Biochemist: The target is a DUF2019 domain-containing protein: MKDISKIIEDYRNSAVNHWKASCEGDHKTANKYYSRLTKIYKLFLGNREILESVLPQLINDNDYAVQTWASAHSLGLGFMKDEAESRLLFISNLPANEAPSFEAKMTLKVWKDKGTLTF

The starting minibinder is: SEELFKRLKKAQREFMEKFGDNDELLDELIPEDGKPPLGIDPDDEEELKAAEKFLDKIEKILEKYKN

Co-folded model of the target and the binder:
Amino acid sequence: MKDISKIIEDYRNSAVNHWKASCEGDHKTANKYYSRLTKIYKLFLGNREILESVLPQLINDNDYAVQTWASAHSLGLGFMKDEAESRLLFISNLPANEAPSFEAKMTLKVWKDKGTLTF
Amino acid sequence: SEELFKRLKKAQREFMEKFGDNDELLDELIPEDGKPPLGIDPDDEEELKAAEKFLDKIEKILEKYKN
């Protein structure tokens, strides 16, 4: 459990490359990084201390794909919910060619409708 | 499949451009399983079925309001 910096970097790389691959239509690469993000999410489910050490920085990352993934995971984990909602709302209003705005908008709607998110 | 992935991304962007501020139409897209549309695991049969259903909903709305 000493690899907080490595987890942060792996998460950032995975979110950035997932979005890049998605935009390029490279479904195999996108699926690879989706699987990595899901594995990290499951690590958060199993270890609240890791979650609390990692997600705040990722919600506040400079990259919109990182912010979107981290905010969605935070809502699903019940962590920093107000900040995660605000971040997704901001991204949802960006042009779709600059950020995952559809993904952010629908994540918020699912969250508000269901009270939970599944990954 | 590659075709499903590309069609889904195209449909999502077109929907966002045309109906991104239309809450009623966006609400029709809310998935029953609580999975946000962030990605698809093509090895998960339930995720594939949900993605195909989601794509059908988007494309029907886009066709219904085509001018």
């Amino acid at each position: 459990m000493k690899d907080i910096s490595k987890i942060i970097e792996d998460y950032r790389n995975s979110a950035v490359n997932h979005w890049k691959a998605s935009c390029e239509g490279d479904h195999k690469t996108a699926n690879k990084y989706y699987s990595r993000l899901t594995k990290i999410y499951k690590l958060f489910l199993g270890n609240r201390e890791i979650l609390e050490s990692v997600l705040p920085q990722l919600i506040n990352d400079n990259d919109y794909a990182v912010q979107t993934w981290a905010s969605a995971h935070s809502l699903g984990l019940g962590f920093m919910k107000d900040e995660a909602e605000s971040r997704l709302l901001f991204i949802s209003n960006l042009p779709a060619n600059e950020a995952p705005s559809f993904e952010a908008k629908m994540t918020l709607k699912v969250w508000k409708d269901k009270g939970t998110l599944t990954f | 499949s590659e075709e499903l992935f590309k069609r889904l991304k195209k449909a999502q962007r077109e929907f966002m451009e045309k109906f991104g501020d239309n809450d009623e139409l966006l609400d029709e897209l809310i998935p029953e399983d609580g999975k946000p549309p962030l990605g698809i695991d093509p090895d998960d049969e339930e995720e594939l079925k949900a993605a195909e259903k989601f794509l059908d909903k988007i494309e029907k709305i886009l066709e219904k309001y085509k001018n």

Structural biologist: All structures and binding outcomes here are computed predictions, not measurements.

Biochemist: Is binding enhanced by the binder edits F5→L and D21→G?

Structural biologist: No, predicted binding is diminished, so neither is kept. In the first helix, F5 lies against target S22, G25, H27 and A30, while the smaller leucine reaches only H27. Glycine at loop position 21 loses a salt bridge to target K105. Either loss could matter.

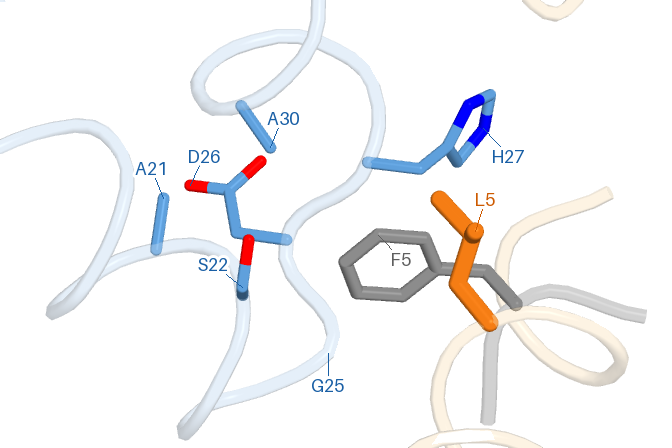
F5→L near target S22, G25, H27 and A30, with the old side chain gray, the new one orange and target residues blue. In every panel, a dashed line is a polar contact in that particular model; the text counts only contacts that most of the models share.

Biochemist: Is binding impaired by E2→L?

Structural biologist: No, it's predicted to be preserved. This first-helix residue shifts from target H27 to G25. Without a gain, the edit stays out of the working design.

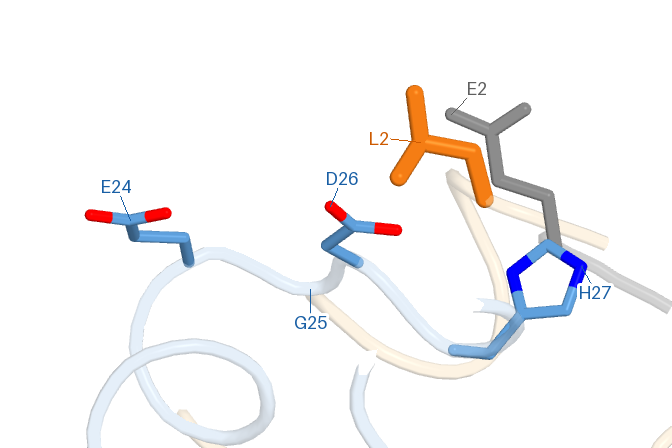
E2→L near target G25 and H27.

Biochemist: What's your verdict on M16→Q with D41→N: a help, a hindrance, or neither?

Structural biologist: Neither, really, in the prediction, so both are dropped. In the first helix, glutamine hydrogen-bonds to target S101 and still touches F102 but loses K105, perhaps an even trade. Loop position 41 stays against target Y34.

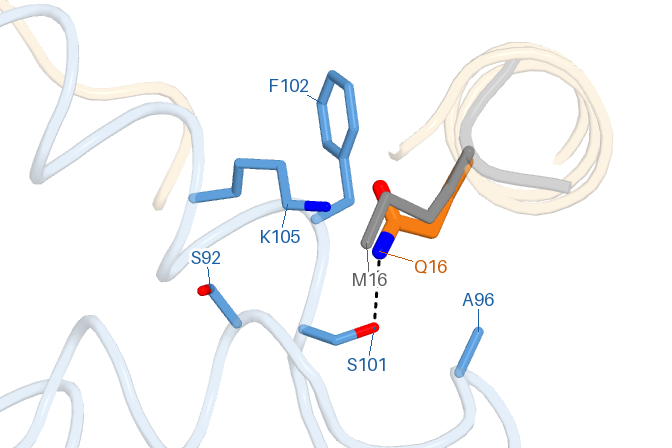
M16→Q near target S101, F102 and K105.

Biochemist: Does E2→K enhance binding?

Structural biologist: No, modelled binding is essentially unaltered, and E2 stays. Like leucine, lysine moves from target H27 to G25, suggesting that charge matters little here.

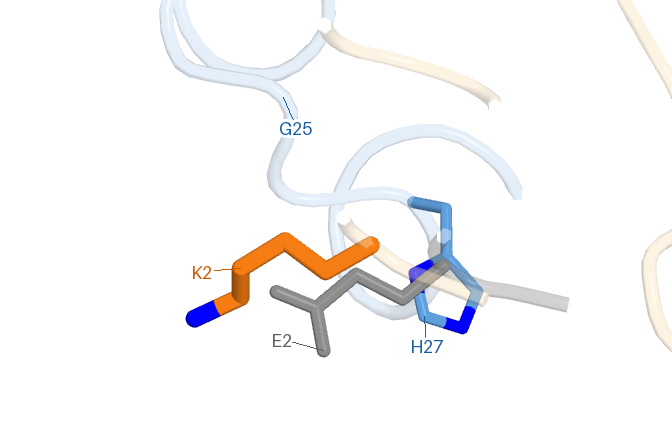
E2→K near target G25 and H27.

Biochemist: Is binding impaired by K9→R with P36→F?

Structural biologist: Yes, it's predicted to be impaired, so we keep neither. First-helix position 9 retains its salt bridge to target E103 but trades S22 for W19. In the loop, phenylalanine exchanges target L117 for A72 and adds a backbone hydrogen bond to T118. Losing proline's rigidity may outweigh that, though neither edit is isolated.

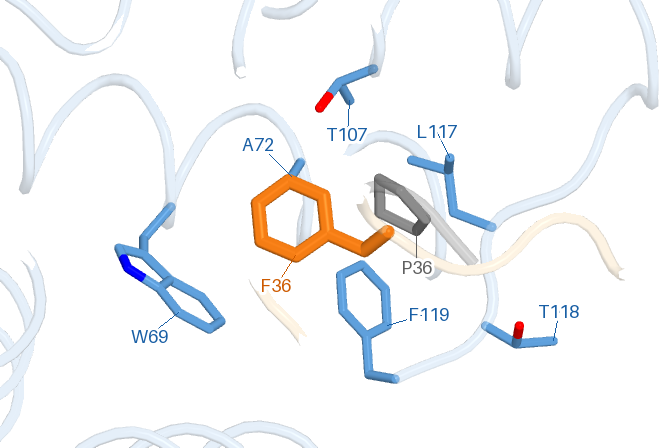
P36→F near target A72, T107, L117 and F119.

Biochemist: Are K35→E and L38→M together a help, a hindrance, or neither?

Structural biologist: A large predicted hindrance, and both loop edits are discarded. K35 rests on target T118, which glutamate only grazes. Methionine keeps leucine's contacts with target H18, W69 and E103. Packing against target H27, M106 and V110 thins elsewhere, but I can't assign the blame.

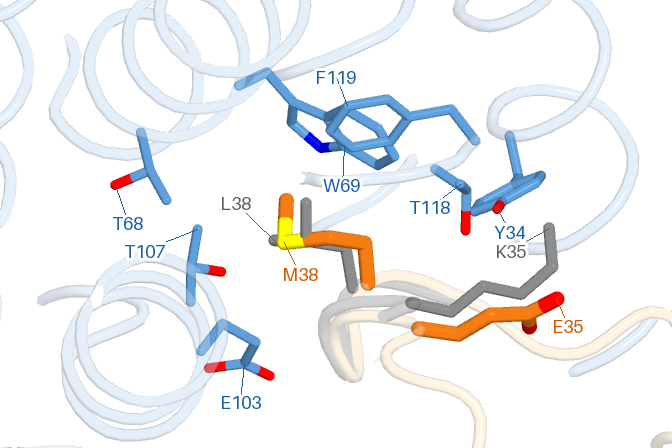
L38→M and K35→E near target W69, E103 and T118.

Biochemist: Is binding enhanced by G34→F with D41→R?

Structural biologist: No, computed binding is diminished, so the working design stands. Phenylalanine reaches target M106, T107 and V110 but forfeits glycine's backbone hydrogen bond to T118. Arginine adds a hydrogen bond to target S35. Despite those gains, the loop may need a shape that glycine adopts more easily.

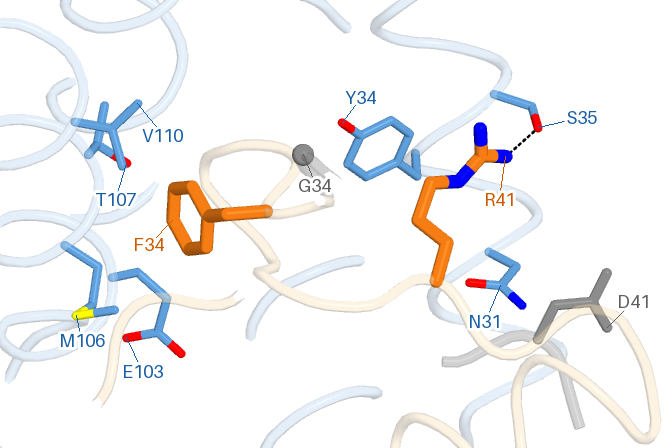
G34→F and D41→R near target Y34, S35, M106 and V110, with the old binder laid onto the new pose.

Biochemist: Does F5→R impair binding?

Structural biologist: Yes, in the prediction it does, and F5 stays. Arginine hydrogen-bonds to target N31 but gives up S22 and G25. A flat aromatic ring probably covers this patch better than a flexible, charged chain.

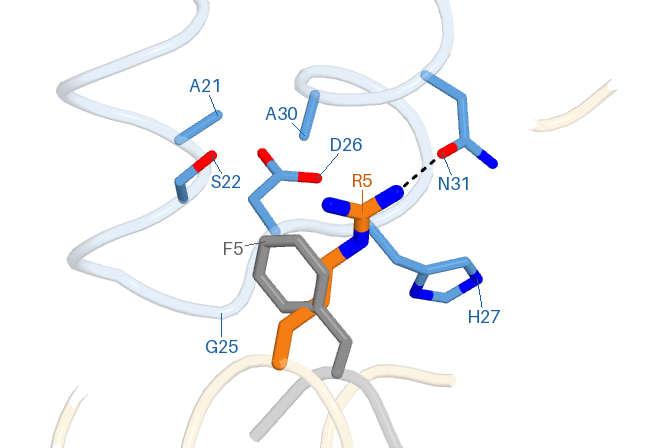
F5→R near target H27, A30 and N31.

Biochemist: Your verdict on E2→D with F5→Q?

Structural biologist: A hindrance, as modelled, so neither is kept. Aspartate hydrogen-bonds to target H27 but approaches the similarly charged D26. Glutamine loses target S22 and A30, echoing the reduced coverage of the other F5 replacements.

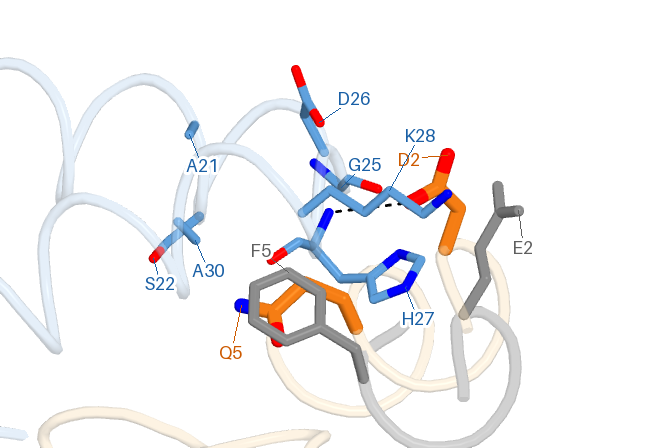
F5→Q and E2→D near target G25, D26 and H27.

Biochemist: Is binding enhanced by K35→E with P37→N?

Structural biologist: No, predicted binding is greatly diminished, and we drop both. Neither new loop residue holds a steady contact, whereas K35 touches target T118 and P37 lies on target F102 and M106. Uncovering that hydrophobic pair plausibly contributes.

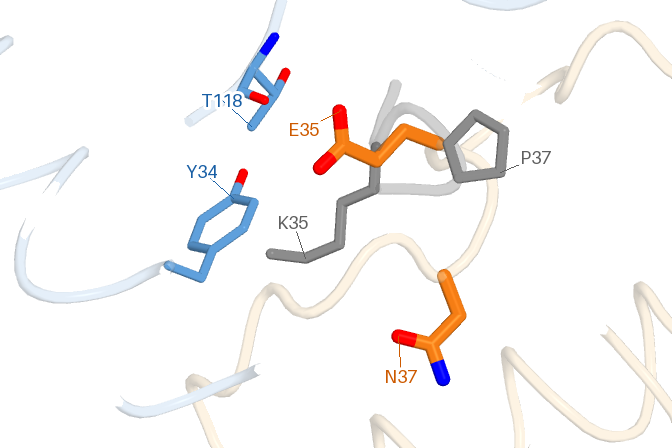
P37→N and K35→E with target Y34 and T118, the old binder overlaid on the new pose.

Biochemist: Is binding impaired by Q12→E with L26→M?

Structural biologist: Not at all; it's predicted to be enhanced, and both join the working design. In the second helix, methionine keeps leucine's contacts with target K105, M106 and K109 and also reaches F102. First-helix E12 stays on target F102, though near the negative E103. Methionine's longer reach is a plausible explanation, but this step doesn't separate the edits.

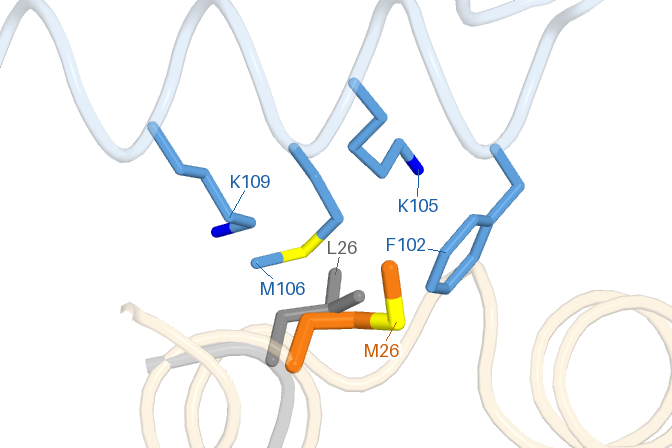
L26→M near target F102, K105, M106 and K109.

Biochemist: Would you call D27→W with K35→A a help, a hindrance, or neither?

Structural biologist: A large hindrance to predicted binding, so neither carries forward. In the second helix, tryptophan replaces a salt bridge to target K109 with packing against K109 and D113. Position 35 now only skims the target, before or after its edit, so any cost there isn't evident from its contacts.

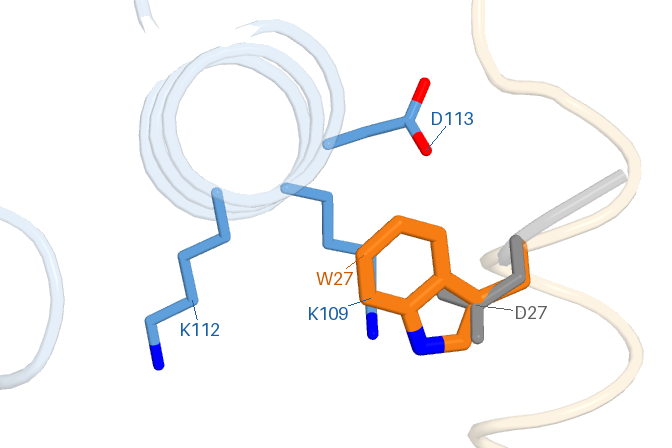
D27→W near target K109 and D113.

Biochemist: Does I40→F enhance binding?

Structural biologist: Yes, modelled binding is enhanced, and F40 is kept. Either side chain at this loop position merely brushes target N31 and Y34, so direct contacts don't explain the gain. Binder E47 gains a hydrogen bond to target Y34, hinting at an indirect effect.

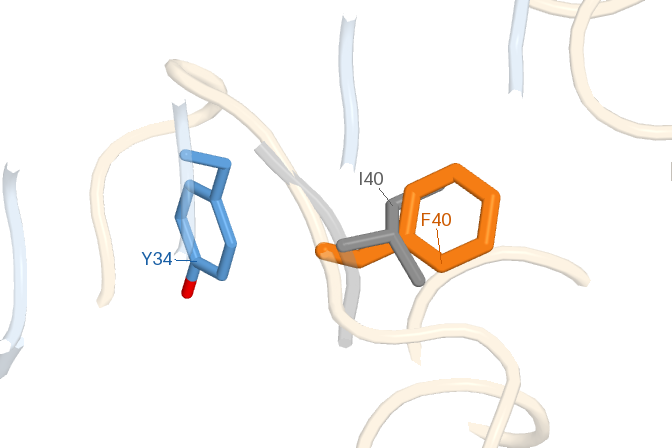
I40→F near target Y34.

Biochemist: Is binding impaired by L38→I?

Structural biologist: Yes, it's predicted to be impaired, so L38 stays. Isoleucine still meets target W69 and E103, but the backbone hydrogen bond to target H18 disappears, as does binder E47's bond to target Y34. Branching nearer the backbone may shift the loop.

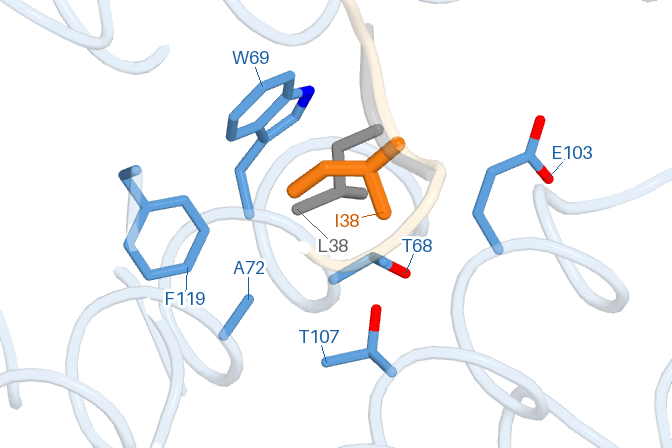
L38→I near target W69 and E103.

Biochemist: And D41→N alone: help, hindrance, or neither?

Structural biologist: Neither, by the prediction, and D41 remains. Both residues sit at the fringe of target N31 and Y34, so this loop charge seems dispensable.

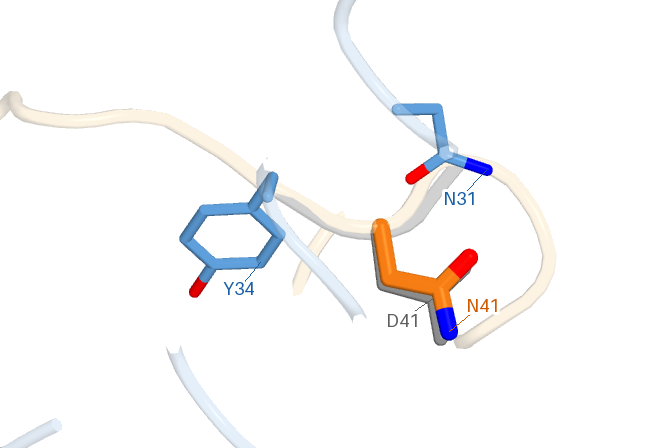
D41→N near target N31 and Y34.

Biochemist: Is binding enhanced by K9→R with E47→R?

Structural biologist: No, computed binding falls sharply, and both are dropped. R9 keeps the salt bridge to target E103 and adds a hydrogen bond to the backbone of target S22. In the third helix, R47 loses the bond to target Y34. That loss may matter, but R9 could share the blame.

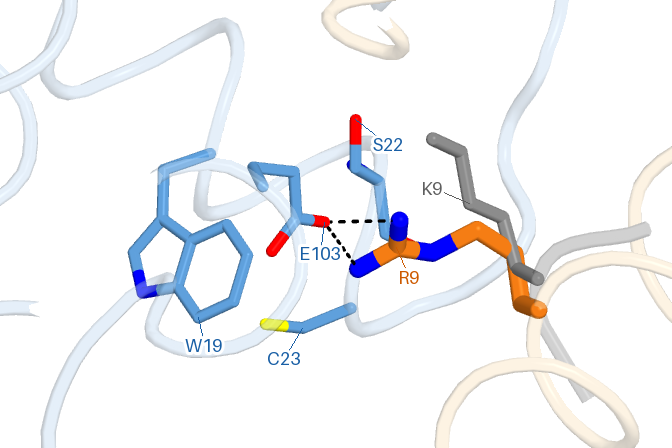
K9→R near target S22 and E103.

Biochemist: Does P31→F impair binding?

Structural biologist: Yes, severely in the prediction, so P31 stays. Proline sits against target V110, which phenylalanine scarcely reaches. Binder P36 also loses target L117, and binder E47 its bond to target Y34, suggesting that proline helps organize the loop.

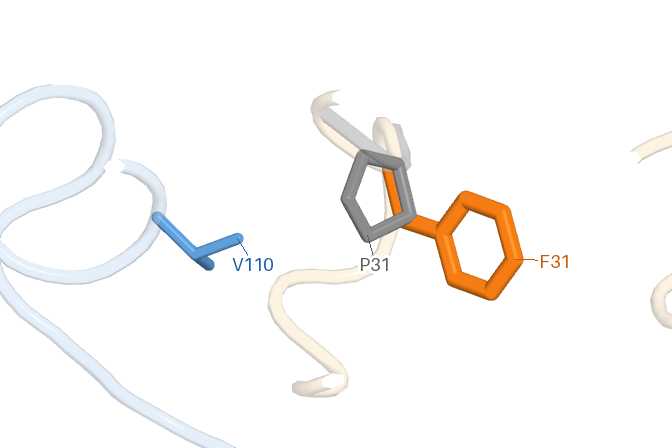
P31→F near target V110.

Biochemist: Which design comes out best?

Structural biologist: The one carrying Q12→E, L26→M and I40→F. It's predicted to bind far better than the start, with a confidently modelled interface: SEELFKRLKKAEREFMEKFGDNDELMDELIPEDGKPPLGFDPDDEEELKAAEKFLDKIEKILEKYKN

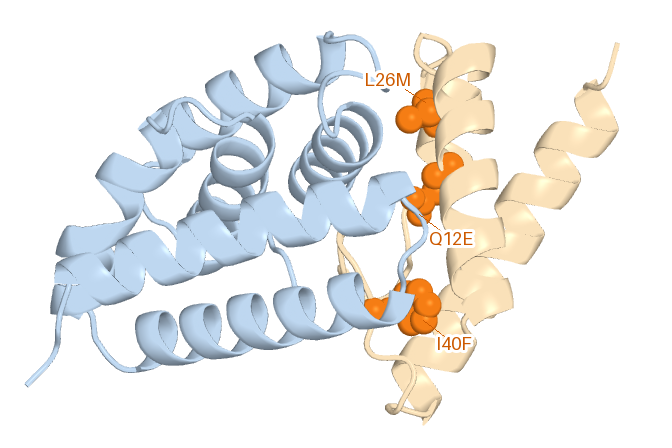
The final complex, with the target pale blue, the binder pale orange and the changed side chains as orange spheres.

Biochemist: So what does this target want from a binder?

Structural biologist: The predictions favor hydrophobic cover over the target's F102 and M106 patch, supplied by binder M16, M26, L29, P37 and F54, and an aromatic F5 against target S22, G25, H27 and A30. Complementary charges surround these: binder K9 pairs with target E103, while binder D21, D23, D27 and E32 meet target K105, K109 and K114.

In the binder's long loop, they favor prolines at 31, 36 and 37, glycine at 34, leucine at 38 and phenylalanine at 40, with backbone hydrogen bonds to target T118 and H18 intact and binder E47 bonded to target Y34. Binder position 2 tolerates leucine or lysine, and 41 tolerates asparagine.

They disfavor shrinking F5 or making it polar, isoleucine at 38, and phenylalanine at 31. Replacing K9, D27, G34, K35, P36, P37 or E47 also looks risky, though that evidence comes only from paired edits.